Designing an antibody Fv against a helix-turn-helix protein

The target was a helix-turn-helix protein from Acidaminococcaceae, possibly a single domain of it: MTKINMKTLTIKQEDRNPNSTESIAYRLNYIIRKRRYTAKEVASLTEDKTRGLKPISPATISLYINGKSAPNHSYTRRLARVLNVDPSWLSCDLPFDWINKPKQTPEVTELIEIYGRLNVKMQKNIMETARIAIAAMQNETNDKKNTDR

The starting Fv, numbered sequentially along each chain, was: VH: DVQLQESGPSLVKPSQTLSLTCSVTGDSISLGAWSWIRKFPGNRLEYMGYVNPNGITNYNPSLKSRISITRDTSKNQYYLDLNSVTTEDTATYYCANEDLIYWGQGTLVTVSA VL: DIVLTQSPATLSVTPGNSVSLSCRASQSIGYELHWYQQKSHESPRLLIKYTSQRTSGIPSRFRGRGRGTRFRLSINSVETEDFGMYFCQQDFSLLLTFGGGTKLEIK

In silico complex, binder last:
């Protein structure tokens, strides 16, 4: 993302979906529509009289979807609860594809079996390697989505 | 894996209510939206409506007040009722998940005197 | 309601030839247009989501293009397994609609 030159931005389907899948604005609009809600329904569902929480207004949700404003951590958690998603997914701390639970393939089943056979030291090594790998993948994915402006 | 299966009668008389059940395994119906779609003879698809995670429904206006979609989250099932059917309601009925990736096999319902 | 008009209603093609299917929306729907294949006695299968994104397992001979009100599905070098019905579908509105379908049949 360099300086924006709005005059030269030619909208291409994947390059110019109005917001990236790595933005709260995109993910919020996506999940509201996927769950078949209106913004008004979501707004009313954020009310929690037990905790004294007033609803997030439909106008505020519209600002979030349009990228004109972003929810703070508290609002993000309230919206995520209403929409039945992980708050970390909504805040883009998880990859977009993680909204769905991964299926257990034969390879995943084998990995679980192998892990169970390892001693504690090797289990820790495997977990550290996996954490490094997933972080590297997330950085690589973000770089590809941000390239070529 | 998410699996959906329609069940119910294959023959319904005109003026009666068509009632179908969708049984879902591999996902909780309380966490997403769930749809009914039908395919007429002649291969036209019609989106009938949905029930969202909060239990709120929205229906195709062409079905007006004849349609009802309900659910029982404890059985992980959701239902279609279509009132006052005519022979024009003869179709294959499908249930589907919220992004229409997983569909049931479909059940042919014939409305005939 | 957003009306989706598909054309042609029927395409007869010899395997190996390429075809293009059209879908027109009654109002702009951005990129919110999806393509389904339905073979005889099967449930619809999602091919292309968001105009051009092939779903997992869909061969690269299927390509989608378009924006706004005009969309196309192209199939390069049609194979015998490709014959069947093709539907476009929009989810720009809360109530989804489908196009009338295009039947792809062997000539």
């Amino acid at each position: 993302m360099t300086k924006i030159n709005m005059k030269t931005l030619t909208i291409k389907q994947e390059d110019r979906n109005p917001n990236s899948t790595e933005s709260i604005a995109y993910r919020l609009n996506y999940i509201i529509r996927k769950r078949r809600y209106t913004a008004k329904e979501v707004a009313s569902l954020t009310e929690d009289k037990t905790r004294g929480l007033k609803p997030i207004s439909p106008a505020t949700i519209s600002l979030y979807i349009n990228g004109k404003s972003a929810p703070n951590h508290s609002y993000t958690r309230r919206l995520a609860r209403v929409l039945n998603v992980d708050p970390s997914w909504l805040s883009c701390d998880l990859p977009f594809d993680w909204i769905n639970k991964p299926k257990q393939t034969p390879e995943v089943t084998e990995l679980i079996e192998i892990y169970g056979r390892l001693n504690v030291k090797m289990q820790k090594n495997i977990m550290e390697t996996a954490r490094i790998a997933i972080a590297a993948m997330q950085n690589e994915t973000n770089d590809k989505k941000n390239t070529d402006r | 894996d998410v699996q959906l299966q329609e069940s119910g009668p294959s023959l319904v008389k005109p003026s009666q209510t068509l009632s179908l059940t969708c049984s879902v395994t591999g996902d909780s119906i309380s966490l997403g939206a769930w749809s009914w779609i039908r395919k007429f003879p002649g291969n036209r698809l019609e989106y009938m409506g949905y029930v969202n995670p909060n239990g709120i429904t929205n229906y195709n206006p062409s079905l007006k007040s004849r349609i009802s979609i309900t659910r029982d989250t404890s059985k992980n099932q959701y239902y279609l009722d279509l009132n006052s059917v005519t022979t024009e309601d003869t179709a294959t009925y499908y249930c589907a998940n919220e992004d229409l990736i997983y569909w049931g096999q479909g059940t042919l319902v014939t409305v005939s005197a | 309601d957003i009306v989706l008009t598909q054309s042609p209603a029927t395409l007869s093609v010899t395997p190996g030839n390429s075809v293009s299917l059209s879908c027109r929306a009654s109002q702009s729907i951005g990129y919110e247009l999806h393509w389904y294949q339905q073979k005889s006695h099967e449930s619809p299968r999602l091919l292309i989501k968001y105009t051009s994104q092939r779903t997992s397992g869909i061969p690269s001979r299927f390509r989608g293009r378009g924006r706004g009100t005009r969309f196309r599905l192209s199939i390069n070098s049609v194979e015998t397994e490709d014959f069947g019905m093709y539907f476009c579908q929009q989810d720009f509105s809360l109530l989804l609609t489908f196009g009338g379908g295009t039947k792809l049949e062997i000539k």

All structures and changes in binding came from prediction, not from measurement.

The first trial made the light-chain replacements Y31D/L94I, where Tyr31 had rested against target Ile11 and Leu94 against target Arg36. The pair was predicted to be strongly deleterious, so the starting design remained the reference, the design on which the next trial was built. The variant could not be placed reliably on the target, which left the cause unclear.

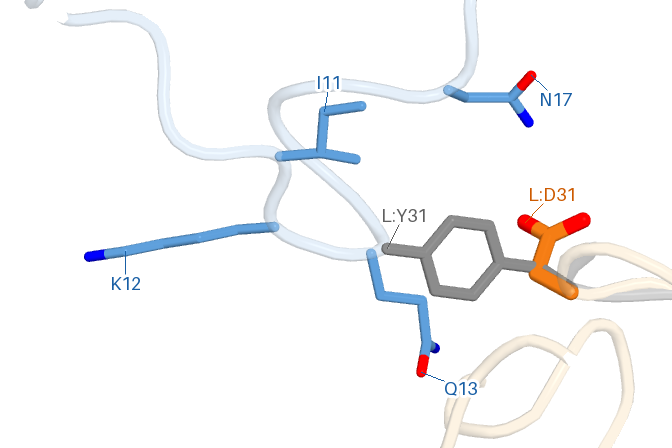
Light-chain Y31D is overlaid on the reference pose, with the old side chain gray, the new one orange, and target Ile11, Lys12, Gln13 and Asn17 blue. In every panel, a dashed line is a polar contact in that particular model; the discussion ignores those that don't recur across predictions.

Trial 2 introduced heavy-chain G32D at a CDR-H1 glycine that grazed target Arg35. It was predicted to be very harmful, and no dependable binding pose emerged. Although aspartate complements arginine in charge, the loop may have needed glycine's small size or backbone freedom.

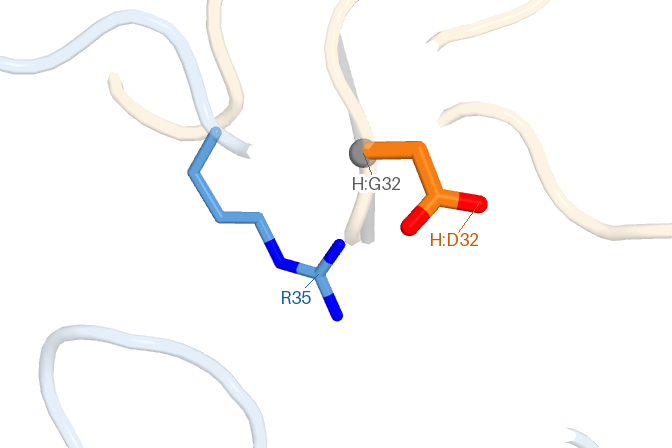
Heavy-chain G32D is overlaid on the reference pose beside target Arg35.

In trial 3, heavy-chain D99E lengthened a CDR-H3 residue that formed a salt bridge with target Lys34. The predicted effect was severely deleterious, and the Fv's placement became uncertain. Since the charge was unchanged, side-chain length probably mattered.

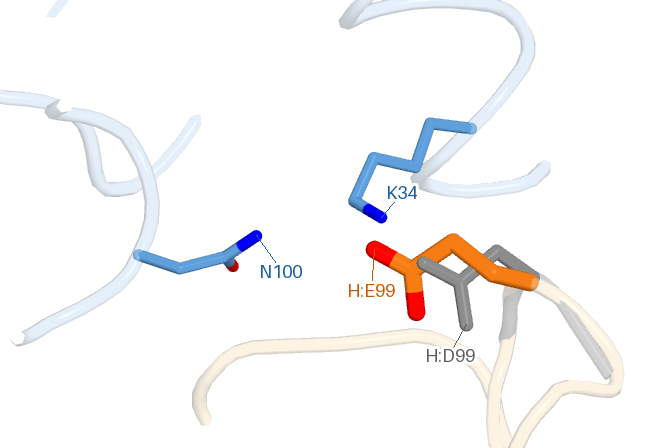
Heavy-chain D99E is superimposed on the reference pose near target Lys34 and Asn100.

Trial 4 made heavy-chain N54H in CDR-H2, where Asn54 lay against target Tyr37 and Leu45. This was predicted to be beneficial, and the variant became the reference. His54 kept both contacts and added a hydrogen bond to target Tyr37, while the pose shifted and heavy-chain Leu31 eased away from target Asn84. A compact ring able both to pack and to hydrogen-bond seemed to suit this partly hydrophobic patch.

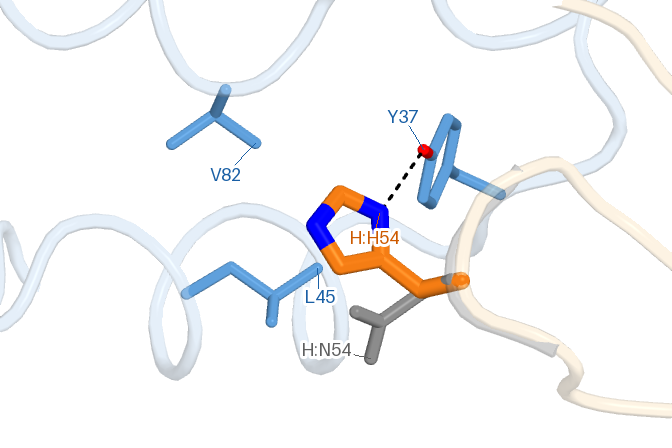
Heavy-chain N54H is shown with target Tyr37, Leu45 and Val82.

Trial 5 combined heavy-chain P53L with light-chain F92R. Pro53 had sat against target Arg35 and Tyr37, and the backbone of Phe92 had hydrogen-bonded to target Arg33. The combination was predicted to be harmful. In a shifted pose, Leu53 kept only the Tyr37 contact, heavy-chain His54 lost its packing against that tyrosine, and Arg92 approached the like-charged Arg33. Either looser packing or repulsion could have contributed.

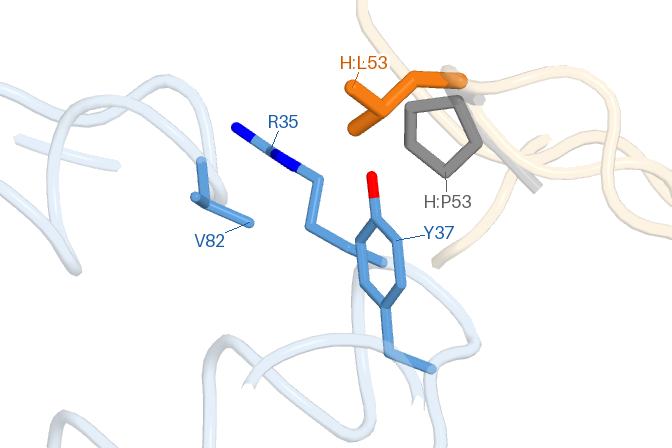
Heavy-chain P53L appears with target Arg35, Tyr37 and Val82.

Light-chain L94T, in trial 6, replaced a CDR-L3 leucine that touched target Arg36 and Tyr37. It was predicted to be highly deleterious. The pose moved and Thr94 made no lasting contact, suggesting that a short, polar side chain could not cover the surface leucine had reached.

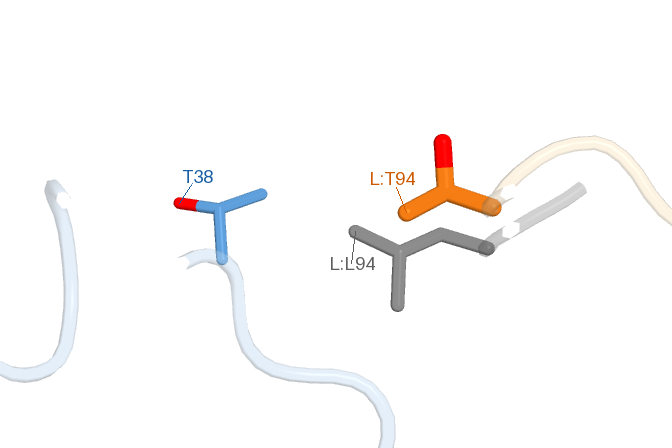
Light-chain L94T is shown near target Thr38, with the earlier binder overlaid on the new pose.

Trial 7 made heavy-chain L31Y/I56R. Leu31 had only brushed target Arg35 and Asn84, while Ile56 lay against target Glu41. The predicted result was harmful. Tyr31 contacted Asn84 and bonded through its backbone to Arg35, and Arg56 gained a salt bridge to Glu41 and a hydrogen bond to the backbone of target Arg36. However, the pose shifted, heavy-chain His54 lost its hold on target Tyr37, and light-chain Glu32 lost packing against target Arg33. Those losses may have outweighed the gains.

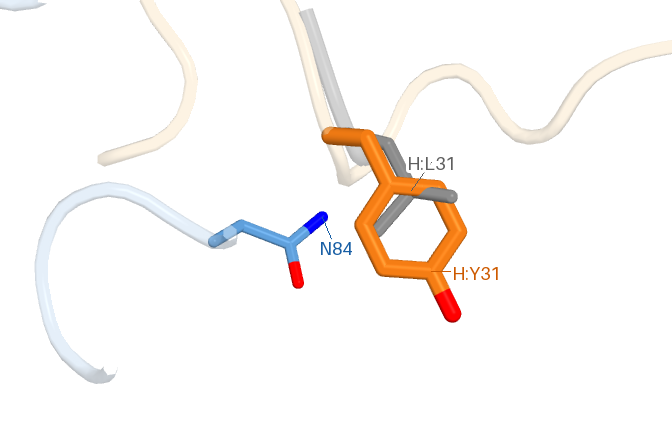
Heavy-chain L31Y is drawn beside target Asn84.

Trial 8 introduced light-chain F92R/L96V, where the backbone of Phe92 bonded to target Arg33 and Leu96 lightly touched target Arg36. Predicted to be helpful, both replacements entered the reference. The new residues kept those contacts, and light-chain Glu32 lost packing against Arg33, so the contacts did not explain the gain. The tolerance of Arg92 here hinted that heavy-chain P53L had been the problem in trial 5.

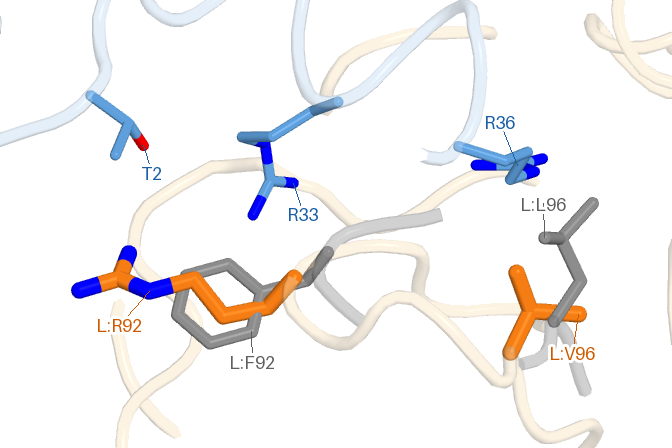
Light-chain F92R/L96V is shown with target Thr2, Arg33 and Arg36.

Trial 9 paired heavy-chain P53W with light-chain D91N. Pro53 had contacted target Arg35 and Tyr37, and Asp91 had bonded through its backbone to target Arg33. Together they were predicted to be strongly deleterious. Trp53 lay against target Val82 and Asn84 instead, and Asn91 hydrogen-bonded to target Arg36. The pose shifted, and heavy-chain Leu31, Ala33 and Asn52 lost contacts with target Lys103, Arg35 and Glu41, respectively. The bulky indole may have displaced the heavy chain, though its effect was not isolated.

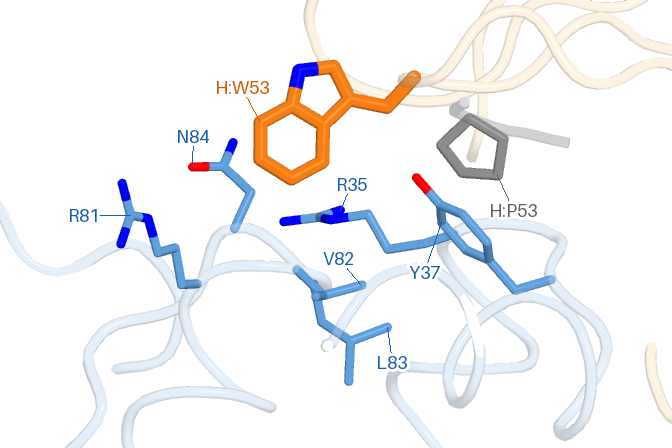
Heavy-chain P53W appears among target Arg35, Tyr37, Val82 and Asn84.

In trial 10, heavy-chain L31N replaced a leucine that by then rested on target Lys103. It was predicted to be deleterious. Asn31 nevertheless kept that contact and added hydrogen bonds to target Asn84 and, through its backbone, Arg35. These contacts did not account for the result, although new polar bonds do not always repay the cost of shedding water.

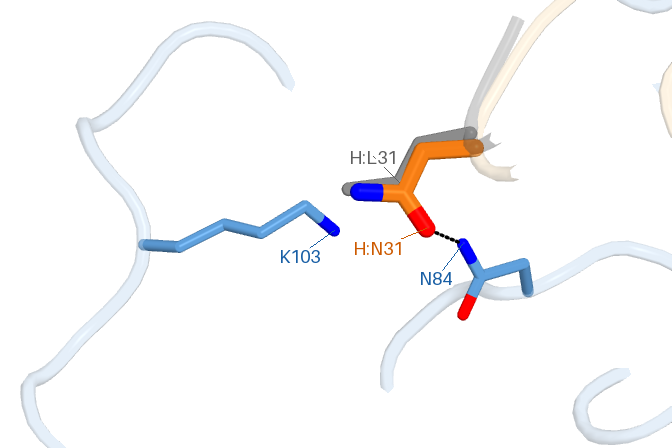
Heavy-chain L31N is shown with target Asn84 and Lys103.

Trial 11 joined heavy-chain L31I, at the contact with target Lys103, to light-chain L94I, at the contact with target Arg36, Tyr37 and Thr38. A harmful effect was predicted. As the pose moved, Ile31 left Lys103 and merely grazed target Arg35 and Asn84, while Ile94 lost Arg36. Branching closer to the backbone may have fitted poorly at either site or both.

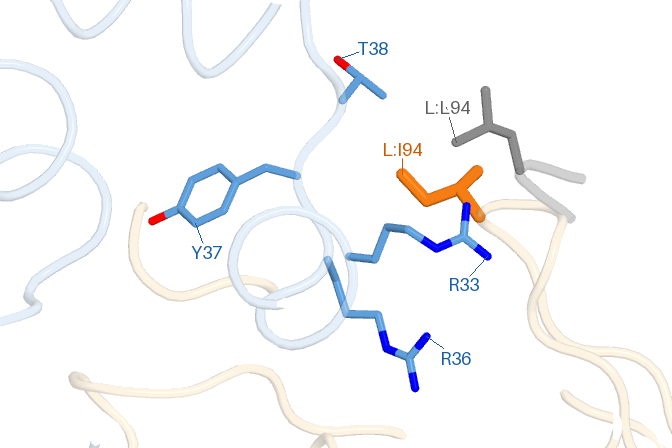
Light-chain L94I is drawn with target Arg33, Arg36, Tyr37 and Thr38.

Trial 12 made light-chain D91S/L94Y, changing the aspartate whose backbone bonded to target Arg33 and the leucine spanning target Arg36 to Thr38. The pair was predicted to be very harmful. Ser91 preserved the bond, but Tyr94 found no stable contact, and heavy-chain Leu31 left target Lys103. The lost packing at light-chain position 94 seemed the likelier cause.

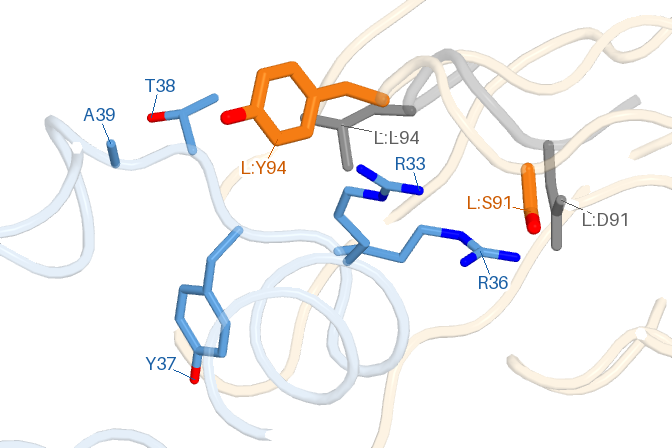
Light-chain D91S/L94Y appears with target Arg33, Arg36, Tyr37, Thr38 and Ala39.

Heavy-chain H54Y, in trial 13, replaced the histidine that hydrogen-bonded to target Tyr37 and lay against it and Leu45. This was predicted to be severely deleterious, and no trustworthy pose was found. An aromatic ring alone was apparently insufficient, and histidine's smaller size or bonding geometry may have mattered.

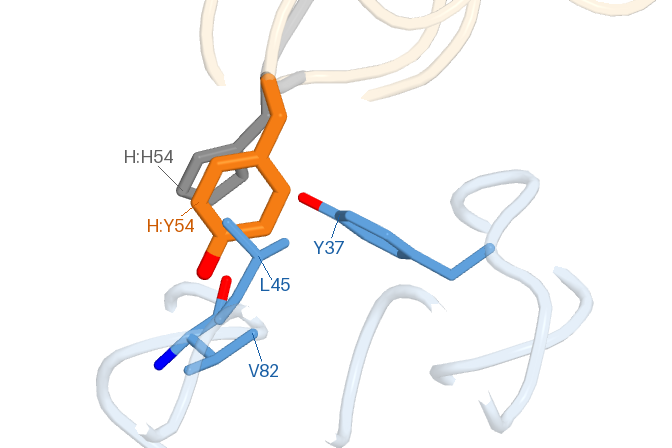
Heavy-chain H54Y is overlaid on the reference pose near target Tyr37, Leu45 and Val82.

Trial 14 made heavy-chain P53R at the proline touching target Arg35 and Tyr37. The replacement was predicted to be highly harmful. Arg53 bonded instead to the backbone of target Val82, and in the altered pose light-chain Glu32 and Tyr50 gained hydrogen bonds to target Tyr26 and Tyr30. Meanwhile, heavy-chain Glu98 lost its salt bridge to target Lys34, and heavy-chain Leu31 and Ala33 lost packing against target Lys103 and Arg35. Compact, rigid proline probably helped seat the heavy chain.

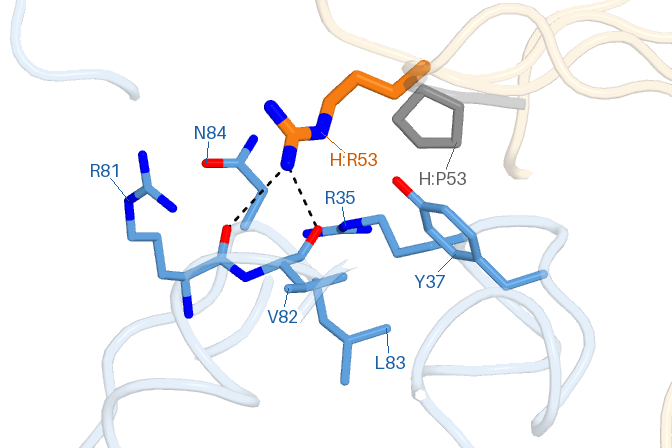
Heavy-chain P53R is shown among target Arg35, Tyr37, Val82 and Asn84.

Trial 15 introduced light-chain D91S/S93T, where Asp91 bonded through its backbone to target Arg33 and Ser93 brushed the same arginine. The pair was predicted to be beneficial and was carried into the reference. Ser91 kept the bond, Thr93 had no consistent contact, and heavy-chain Leu31 left target Lys103. Light-chain Leu94 gained a backbone hydrogen bond to target Arg36, suggesting a better-seated CDR-L3, though neither replacement could be credited alone.

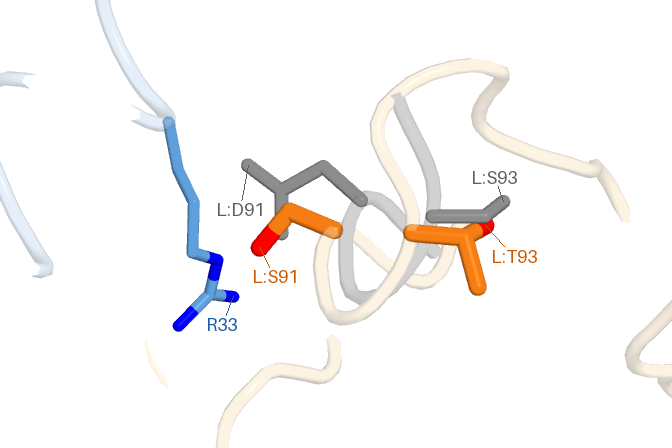
Light-chain D91S/S93T is drawn beside target Arg33.

Trial 16 made light-chain R92K/L94R. Arg92 had only skimmed target Arg33, whereas Leu94 touched target Arg33, Arg36, Tyr37 and Thr38. The predicted effect was deleterious. Lys92 made a backbone hydrogen bond to Arg33, and Arg94 kept the backbone bond to Arg36 but no longer packed against Arg33 or Tyr37. A positive side chain was plausibly a poor substitute for leucine on this basic surface.

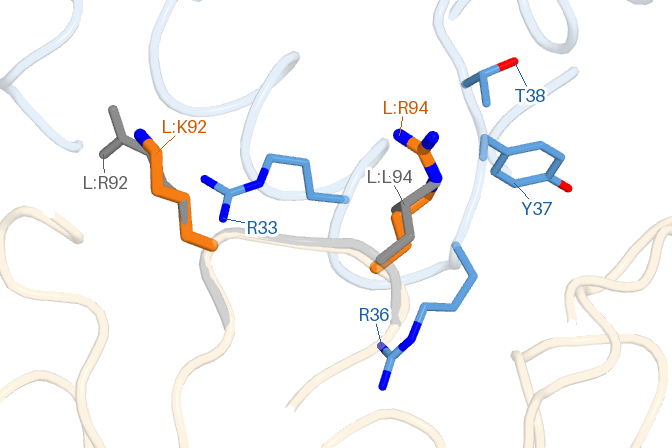
Light-chain R92K/L94R is shown with target Arg33, Arg36, Tyr37 and Thr38, with the earlier binder overlaid on the new pose.

Trial 17 made heavy-chain A33L/E98S. Ala33 had nestled against target Arg35 and Arg36, while Glu98 touched Arg35, formed a salt bridge with target Lys34 and bonded through its backbone to Arg36. The pair was predicted to be very harmful, and the complex could not be modelled with confidence. Crowding by leucine and loss of the negative charge were both possible causes.

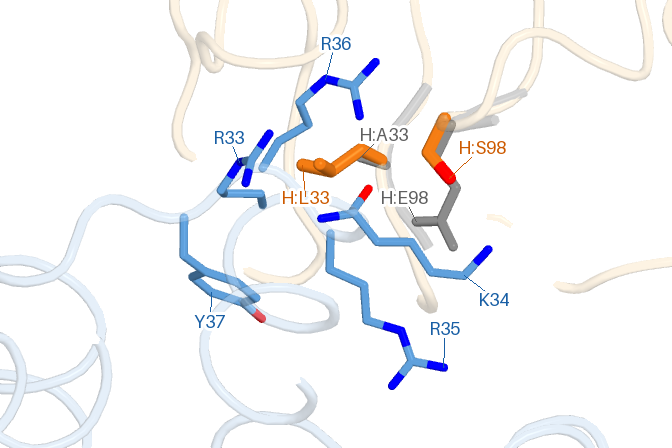
Heavy-chain A33L/E98S is superimposed on the reference pose beside target Arg33 through Tyr37.

The best design came from trial 15 and carried heavy-chain N54H with light-chain D91S/F92R/S93T/L96V. Its interface was modelled confidently, and it was predicted to bind far better than the starting Fv.

Its sequence was: VH: DVQLQESGPSLVKPSQTLSLTCSVTGDSISLGAWSWIRKFPGNRLEYMGYVNPHGITNYNPSLKSRISITRDTSKNQYYLDLNSVTTEDTATYYCANEDLIYWGQGTLVTVSA VL: DIVLTQSPATLSVTPGNSVSLSCRASQSIGYELHWYQQKSHESPRLLIKYTSQRTSGIPSRFRGRGRGTRFRLSINSVETEDFGMYFCQQSRTLLVTFGGGTKLEIK

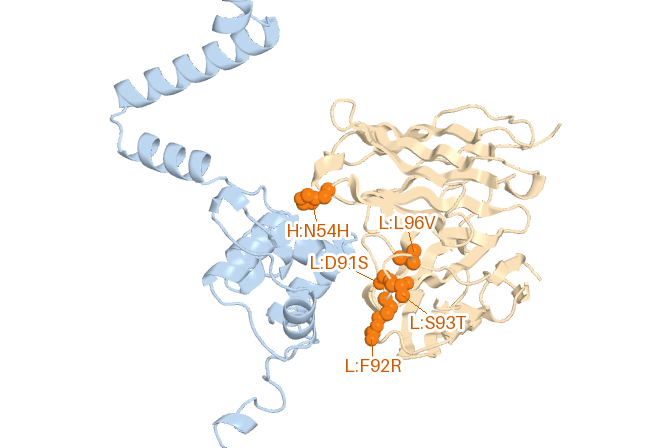
The whole final complex is shown with the target pale blue, the binder pale orange and the side chains that differ from the start as orange spheres.

Overall, the predictions favored a binder fitted closely around the largely basic stretch from target Arg33 to Thr38. Acidic side chains met its charges, with heavy-chain Glu98 and Asp99 at target Lys34 and light-chain Glu32 at target Arg33. Compact heavy-chain Ala33 and Pro53 lay against target Arg35, while heavy-chain Tyr50 and Asn52 held target Arg36. At heavy-chain position 54, histidine was favored over asparagine and tyrosine against target Tyr37 and Leu45. At light-chain position 94, designs with leucine beat every alternative tried, although only threonine was tested alone. The room for improvement nearby lay at light-chain positions 91, 92, 93 and 96, whose side chains made little direct contact.

The predictions argued against larger residues at heavy-chain positions 32 and 53, against lengthening heavy-chain Asp99, and against replacing heavy-chain Leu31 or light-chain Leu94. They also disfavored new hydrogen bonds or salt bridges that came at the expense of the established contacts around target Lys34 to Tyr37.